# Mutating a minibinder against a stress-response A/B barrel protein

The site poses a problem of mixed chemistry. Its helices present aromatic and aliphatic side chains interspersed with charged and polar ones, and a neighbouring strand offers backbone hydrogen bonds flanked by glutamates. A binder has to cover the nonpolar surface without stranding the polar groups that it cuts off from water.

The target is a stress-response A/B barrel domain-containing protein from Bacteroidota, and the sequence shown may be one domain of it.

Target sequence: MKRVIFLMLIALILSTTVQGQESKEEIQYYRVLAIKFKFGKADEGINRGMNLFKQALTDIGRENMVFQSESGPYDLLVFDPVSKDSPFQDDFRGDHFKAMIEIMGSEEALMKEIQEWSELVESQEIYYYKRIG

Starting minibinder, 74 residues: DDDEDEELIKELKKALRALLKVAARNGRVSSDILKVLFALVDYAKERVSDEKNKRKVDRAGLEVFLDLQYDSSQ

The predicted pose of the binder on its target:
Amino acid sequence: MKRVIFLMLIALILSTTVQGQESKEEIQYYRVLAIKFKFGKADEGINRGMNLFKQALTDIGRENMVFQSESGPYDLLVFDPVSKDSPFQDDFRGDHFKAMIEIMGSEEALMKEIQEWSELVESQEIYYYKRIG
Amino acid sequence: DDDEDEELIKELKKALRALLKVAARNGRVSSDILKVLFALVDYAKERVSDEKNKRKVDRAGLEVFLDLQYDSSQ
Repeated sequence: MKRVIFLMLIALILSTTVQGQESKEEIQYYRVLAIKFKFGKADEGINRGMNLFKQALTDIGRENMVFQSESGPYDLLVFDPVSKDSPFQDDFRGDHFKAMIEIMGSEEALMKEIQEWSELVESQEIYYYKRIG
Repeated sequence: DDDEDEELIKELKKALRALLKVAARNGRVSSDILKVLFALVDYAKERVSDEKNKRKVDRAGLEVFLDLQYDSSQ
């Protein structure tokens, strides 16, 4: 057998290994919701959000990371895992909406709660990050 | 009058979608944007004729509120 053929096989194996590394678990992307509440309203806003928005996500089997700020311009950071390029990955909004209705008992009760919660909010910003560590 | 309700709901949905575009363009949902959202919902809700259409208005508002939270720029 010619050593050239052997070297070509080694190169092919290395090429597929590189492809395998490239296909090694996609980089995790996050949509980050950064919330500032009105002065004196952060504890109420966080508690009501955890009891409704977060609880509803848990009820449909989804997890996110929620951080209360100790300093800086925001009171709450919510990291929702997302896919960069896949539209099929995350149309869970309908399920989340239904779960929130179940928590509140009706669409009317949900609307009232969301309106009241929104009055506590000074601003919300949305950022996209990728995890590099 | 049912035709008038459907037209009002259609206009509401257009206004809510425009509000969503403004928020997306700014990268920020201020308290003012949330106030406009609920003002539009309240305006339409007071003017539709029956409870079924009031629920349609609430649903339209809630769907846009969730879109503001999830930012489906895709």

The binder meets the target through helix 2, helix 3 and the loop leading into helix 2. Each trial mutates the incumbent, meaning the best design so far, and is compared with it. All structures and outcomes here are computed, with changes in binding judged from a score of the predicted interface and nothing measured at the bench.

Trial 1. S31A alters the start of binder helix 2, where the serine rests against target E122 and forms a backbone-to-backbone hydrogen bond with it. Computed binding is essentially unchanged, and the starting design remains the incumbent. Alanine keeps both interactions, which suggests that this contact depends on the main chain and has little need of the hydroxyl.

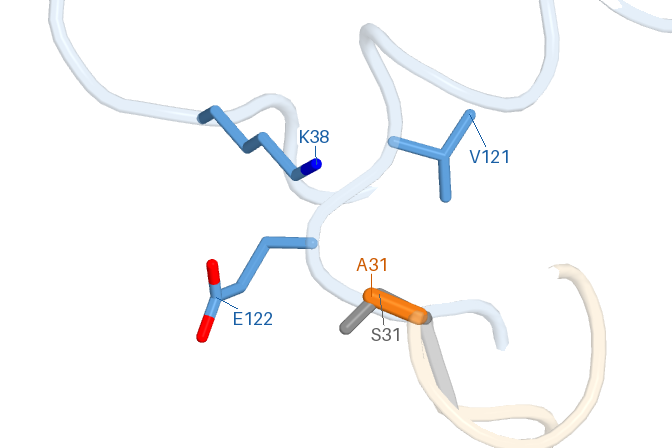
S31A beside target K38, V121 and E122, with the old side chain in gray, the new one in orange and target residues in blue. The close-ups each come from a single predicted structure, whose polar contacts are dashed; only those that persist from model to model count as bonds in the text.

Trial 2. D42K reverses a charge on binder helix 2, where the aspartate only grazes target Q115. The mutant is level with the incumbent by the score and is not kept. The lysine finds no lasting partner, so this position probably lies too far toward the rim for its charge to matter much.

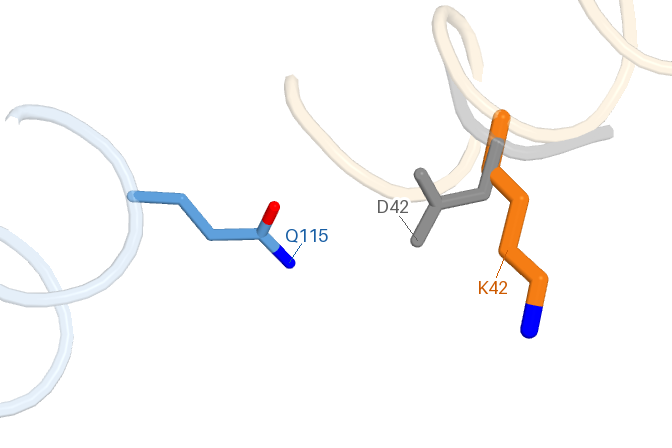
D42K shown with target Q115.

Trial 3. L66M and Y70H come together on binder helix 3. The leucine lies against target F97 and M100. The tyrosine contacts target R31, F92, R93 and H96, with a hydrogen bond to H96 and a backbone hydrogen bond to R31. Computed binding holds about steady, and the incumbent stays. Methionine retains target M100, while histidine contacts and hydrogen-bonds to target R31 and gains a backbone hydrogen bond to Y128. The new polar contacts may make up for the lost packing, or one mutation may offset the other.

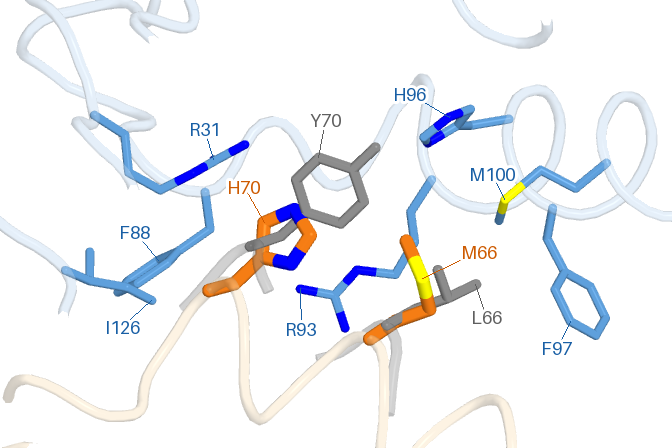
Y70H and L66M among target R31, F88, R93, H96, F97, M100 and I126.

Trial 4. V41W puts an indole on binder helix 2 in place of a valine that touches target M111. The mutant is far inferior by the score and is discarded. The prediction cannot place the binder with confidence, so there are no new contacts to interpret. A plausible inference is that tryptophan needs much more room than the space beside the target methionine allows.

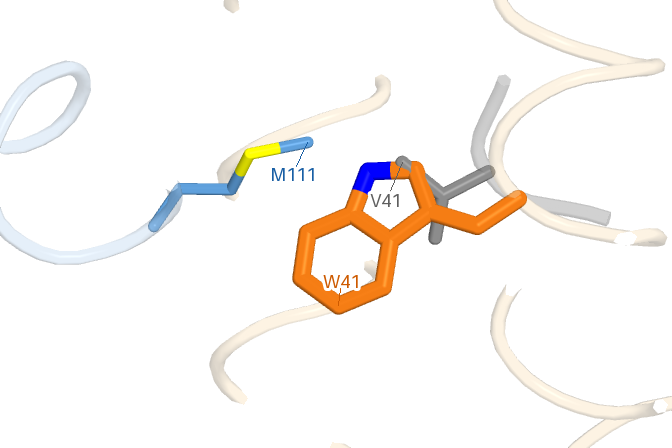
V41W shown with target M111.

Trial 5. F38H exchanges one ring for another on binder helix 2, where phenylalanine sits against target M111, I114, Q115 and S118. Computed binding goes up sharply, and the mutant becomes the incumbent. Histidine still lies against target I114 and Q115, gives up M111 and now hydrogen-bonds to S118. Elsewhere, binder D42 gains a hydrogen bond to target Q115, binder R59 and L62 settle against target E107, and binder R28 loses its salt bridge to target E125. The patch is partly polar, so a smaller ring that can both pack and pair with a hydroxyl probably suits it better, although the surrounding shifts may contribute.

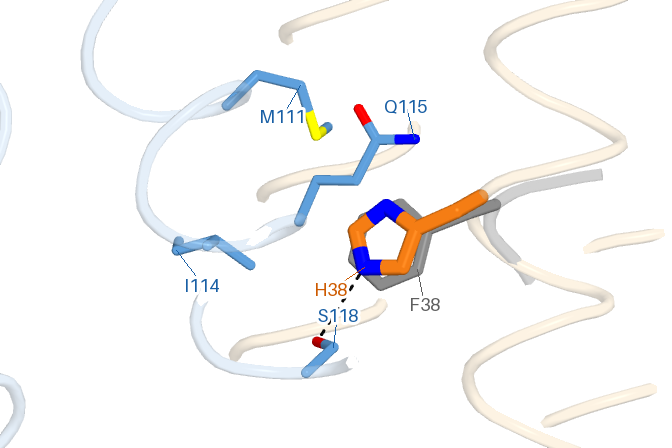
F38H with target M111, I114, Q115 and S118.

Trial 6. Y70E places an acid on binder helix 3, replacing the tyrosine that nestles among target R31, F92, R93 and H96 and hydrogen-bonds to the last of these. The mutation is predicted to diminish binding greatly and is dropped. Glutamate forms a salt bridge with target R31 and touches F88, but the contacts with F92, R93 and H96 disappear. The ion pair apparently cannot repay the loss of the ring's packing and hydrogen bond.

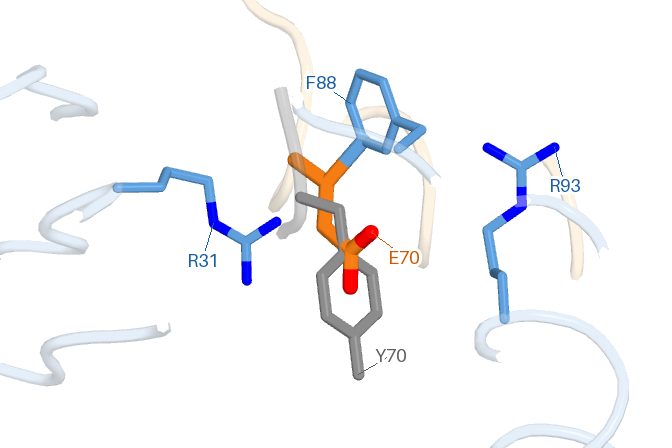
Y70E with target R31, F88 and R93, the old binder superimposed on the new pose.

Trial 7. D58I replaces an aspartate on binder helix 3 that leans on target M111. The mutant is superior by the score and takes over as the incumbent, carrying F38H with it. Isoleucine contacts target E107 and E108 as well as M111. A hydrocarbon side chain is likely a better neighbour for methionine and the glutamates' methylene groups, and removing a negative charge near those acids may also help.

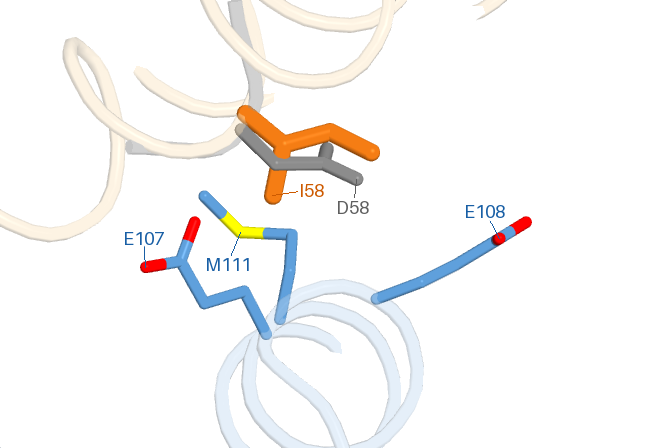
D58I with target E107, E108 and M111.

Trial 8. R55K swaps basic residues on binder helix 3, where arginine makes only glancing contact with target E107. Computed binding shows no clear change, so the arginine stays. Lysine brushes target E107 and E108 just as lightly, and with the charge conserved there seems little to distinguish the two.

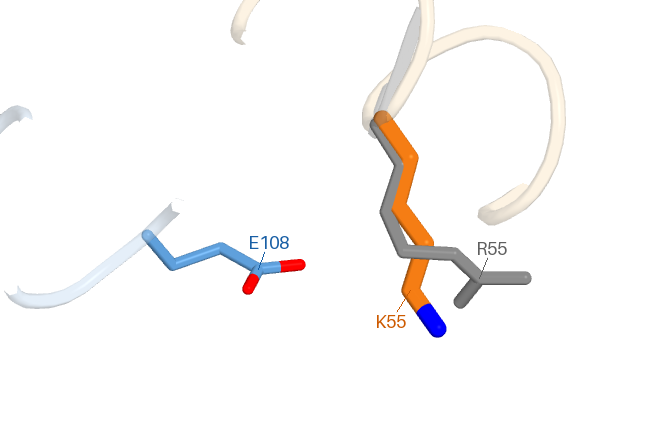
R55K shown with target E108.

Trial 9. K14A trims a lysine on binder helix 1 that has no persistent contact with the target. The mutation is predicted to be neutral and is not carried forward. Alanine makes no steady contact either, consistent with a position outside the interface.

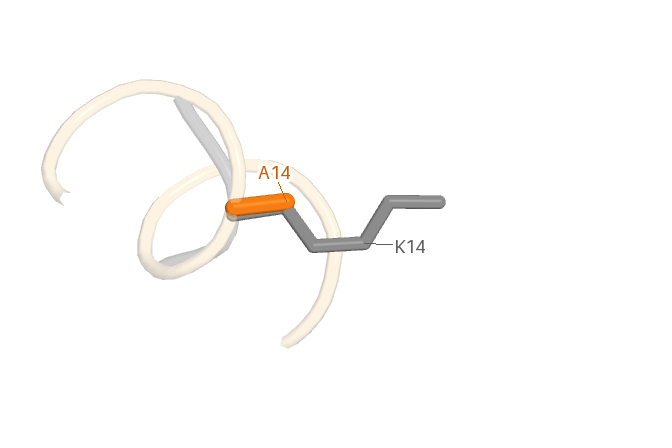
K14A, with no target residue near enough to be drawn.

Trial 10. E63K and F65Y are paired on binder helix 3. The glutamate has a backbone hydrogen bond with target R93, and the phenylalanine fits against target F53, I114 and W117. Computed binding goes down steeply, and the incumbent stands. Lysine has no stable partner, and tyrosine keeps target F53 and I114 but loses W117. Binder H38 picks up target M111, while binder R59 stops packing against target E107. A hydroxyl may be unwelcome in this nonpolar pocket, and lysine may be repelled by target R93, but the pairing leaves the blame unassigned.

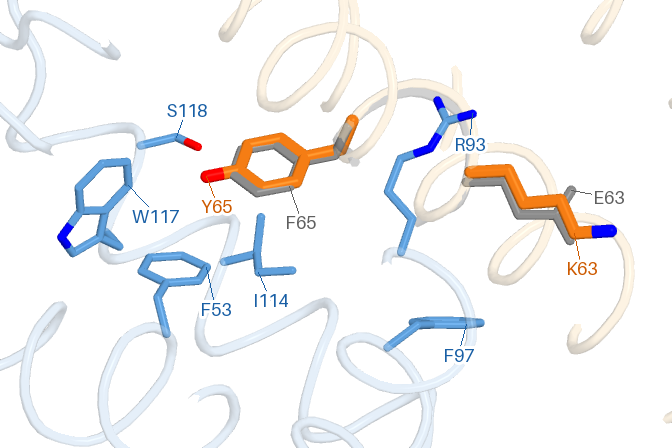
F65Y and E63K with target F53, R93, F97, I114, W117 and S118.

Trial 11. L62E and L66V change leucines a turn apart on binder helix 3. The first touches target F97, E107, L110 and M111, and the second target F97 and M100. This design is far inferior by the score and is set aside. Glutamate keeps the same neighbours and hydrogen-bonds to the backbone of target M111, but brings its charge close to E107. Valine touches only target R93, which binder Y70 no longer packs against. Burying an acid beside another acid is probably costly, and the shorter valine may add to the loss by leaving nonpolar surface uncovered.

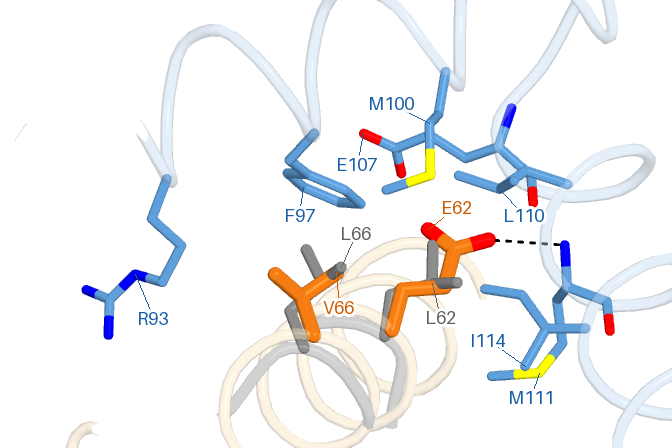
L62E and L66V with target R93, F97, M100, E107, L110, M111 and I114.

Trial 12. E63Q and F65L revisit the binder glutamate that has a backbone hydrogen bond with target R93 and the phenylalanine seated against target F53, I114 and W117. Together they are predicted to diminish binding severely, and neither is kept. Glutamine holds no steady contact, and leucine touches target M111 and I114 while losing both aromatic partners. Packing also lapses between binder R59 and target E107 and between binder L66 and target M100, as does the hydrogen bond from binder Q69 to target Q124. Read with trial 10, this suggests a pocket suited to a plain phenyl ring. Both trials also remove binder E63, however, so the loss of that acid is a competing explanation.

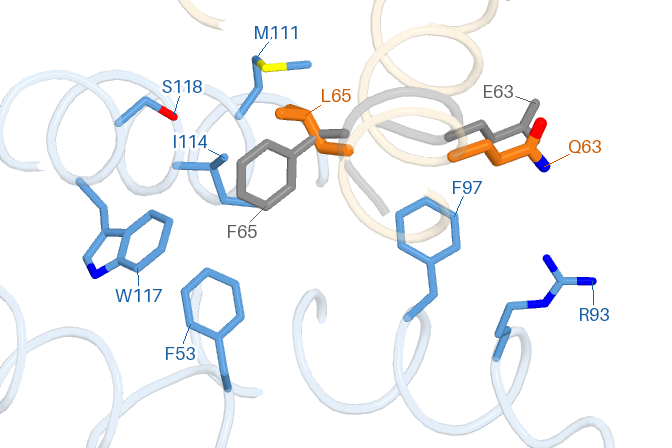
F65L and E63Q with target F53, R93, F97, M111, I114 and W117.

Trial 13. R28K and Q74S both fall in binder loops. The arginine lies along target S123 and E125, and the terminal glutamine skims target F88. The score puts the mutant on a par with the incumbent, which is retained. Lysine keeps only target E125 and serine has no regular contact, implying that the interactions given up are worth little.

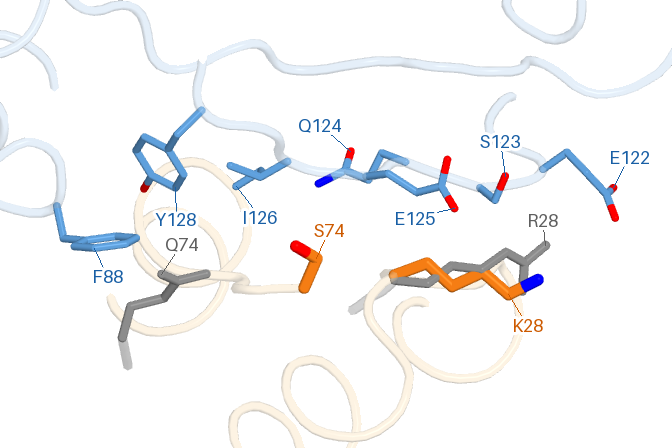
R28K and Q74S with target F88, the stretch from E122 to I126, and Y128.

Trial 14. L34F on binder helix 2 accompanies L66M on helix 3. Binder L34 contacts target S118 and V121, and binder L66 contacts target F97 and M100. The pair is predicted to boost binding, and both mutations join the incumbent. Each new side chain keeps the old partners and reaches further, phenylalanine to target Q124 and methionine to target R93. Binder R28 gains a hydrogen bond to target S123 and binder E63 meets target F97, while binder D42 loses its hydrogen bond to target Q115 and binder D71 leaves target F88. Fuller coverage by nonpolar side chains is the likely benefit. Neither mutation can be credited alone, since the earlier test of L66M also involves a second change.

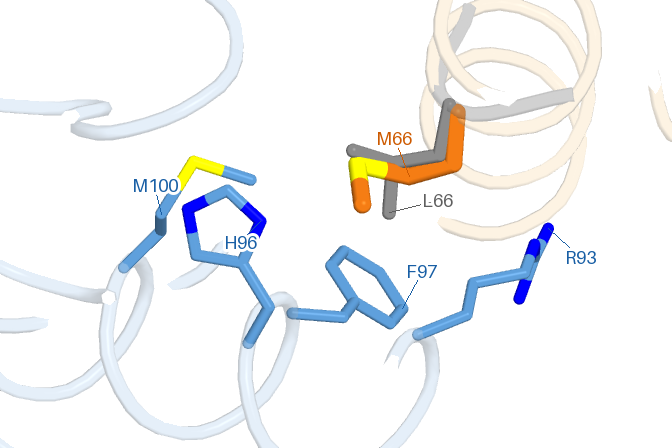
L66M with target R93, H96, F97 and M100.

Trial 15. Q74S now appears by itself, at the binder's C-terminal residue, which scarcely reaches target F88. Computed binding stays about where it is, as does the incumbent. Serine makes no lasting contact, supporting the inference from trial 13 that this side chain adds little.

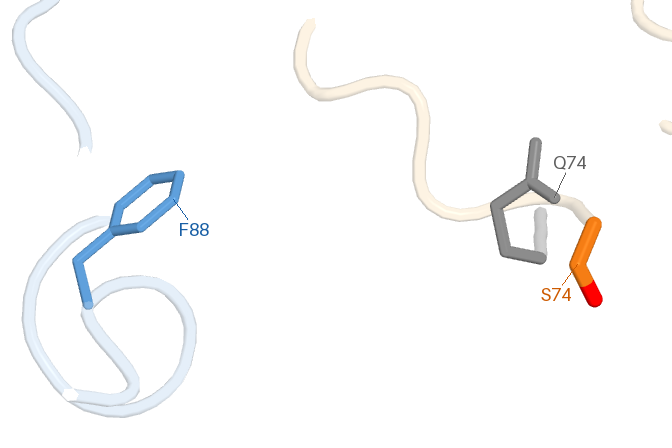
Q74S shown with target F88.

Trial 16. R59L and M66I both lie on binder helix 3. The arginine rests on target F97 and forms a salt bridge with E107, and the methionine spans target R93, F97 and M100. The mutant is inferior by the score and is rejected. Leucine touches target F97 and E107 but cannot form the salt bridge, which binder R55 takes up, and isoleucine keeps the methionine's partners. Binder E63 loses its salt bridge to target R93 and its contact with F97, though a like-charge approach between binder E51 and target E108 also goes away. The cost may come from the rearranged ion pairs or from a poorer fit of the β-branched isoleucine.

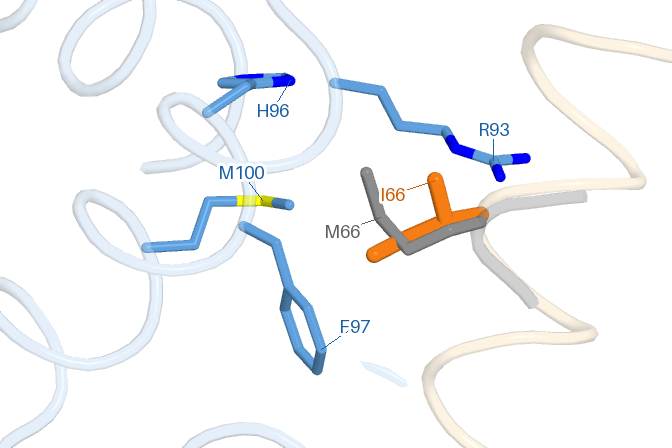
M66I with target R93, H96, F97 and M100.

Trial 17. Y70K puts a base in place of the binder tyrosine, which in this incumbent contacts target R31, D90, F92, R93 and H96 and hydrogen-bonds to H96. Computed binding goes down, so tyrosine stays. Lysine forms a salt bridge with target D90, a hydrogen bond to H96 and a backbone hydrogen bond to R31, but packs only against R31. Elsewhere, binder L68 gains a backbone hydrogen bond to target Q124, while binder L62, E63 and D71 respectively lose packing with target E107, a salt bridge with R93 and a hydrogen bond with Y128. As with glutamate, a flexible charged chain seems a poor substitute for a ring, even when it finds a counter-charge.

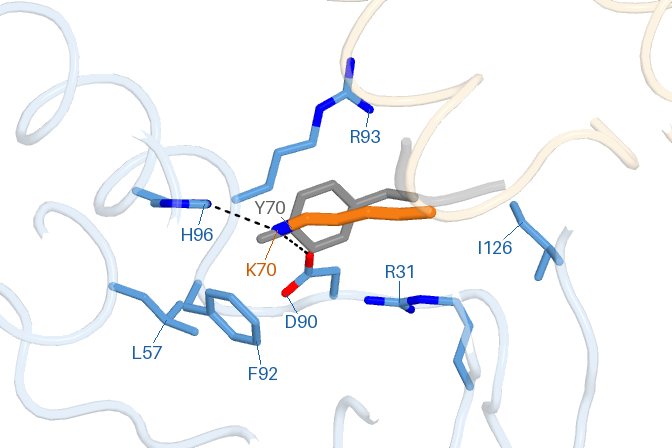
Y70K with target R31, L57, D90, F92, R93, H96 and I126.

Trial 18. S30T adds a methyl group in the binder loop before helix 2, where serine only brushes target E122 and S123. The two designs are comparable by the score, and the mutation is not adopted. Threonine makes the same faint contacts, so the methyl apparently finds nothing useful to cover.

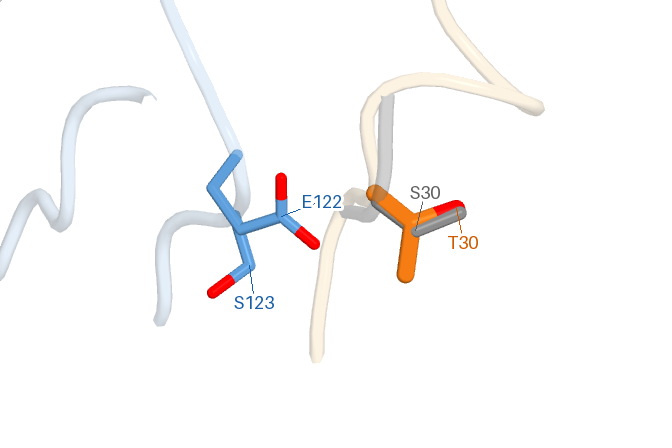
S30T with target E122 and S123.

The best design overall is the incumbent from trial 14, which carries L34F, F38H, D58I and L66M. It is far superior to the starting design by the score, and its interface is predicted with confidence.

Final sequence: DDDEDEELIKELKKALRALLKVAARNGRVSSDIFKVLHALVDYAKERVSDEKNKRKVIRAGLEVFMDLQYDSSQ

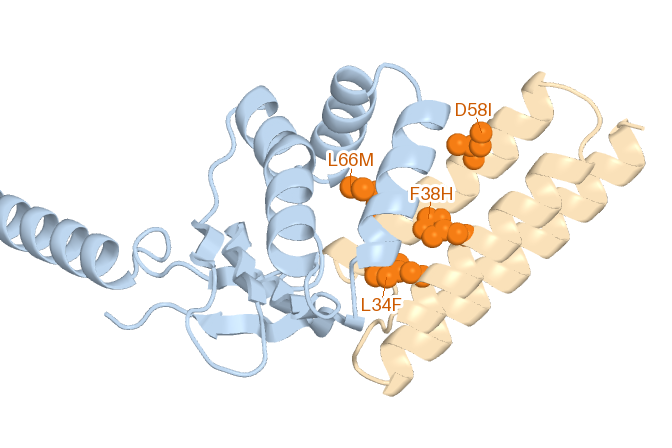
The whole final complex, with the target in pale blue, the binder in pale orange and the side chains that differ from the start as orange spheres.

The predictions favor a binder that lays a nonpolar stripe of helix 3 across the target's helices. Binder I58 and L62 cover the region around target M111, binder F65 meets target F53, I114 and W117, and binder M66 covers target F97 and M100. The preference for isoleucine over aspartate at binder position 58 is tested in isolation, whereas the case for leucine at 62, phenylalanine at 65 and methionine or leucine at 66 rests on paired mutations. Binder position 70 appears to want a ring that can hydrogen-bond: tyrosine serves, and histidine is tolerated alongside L66M.

On binder helix 2, the predictions favor histidine at 38, where it can pair with target S118, a compact residue such as valine at 41, and possibly phenylalanine at 34. Around this core, the best design keeps backbone hydrogen bonds from binder V29 and S31 to target Q124 and E122, with salt bridges from binder R59 to target E107 and from binder E63 and D67 to target R93. The mutations tried at binder positions 14, 28, 30, 31, 42, 55 and 74 make little computed difference.

The predictions disfavor tryptophan at binder position 41 and a flexible charged chain of either sign at 70. With less certainty about the individual causes, they also argue against an acid at 62, β-branched residues at 66, and replacing binder R59, E63 or F65.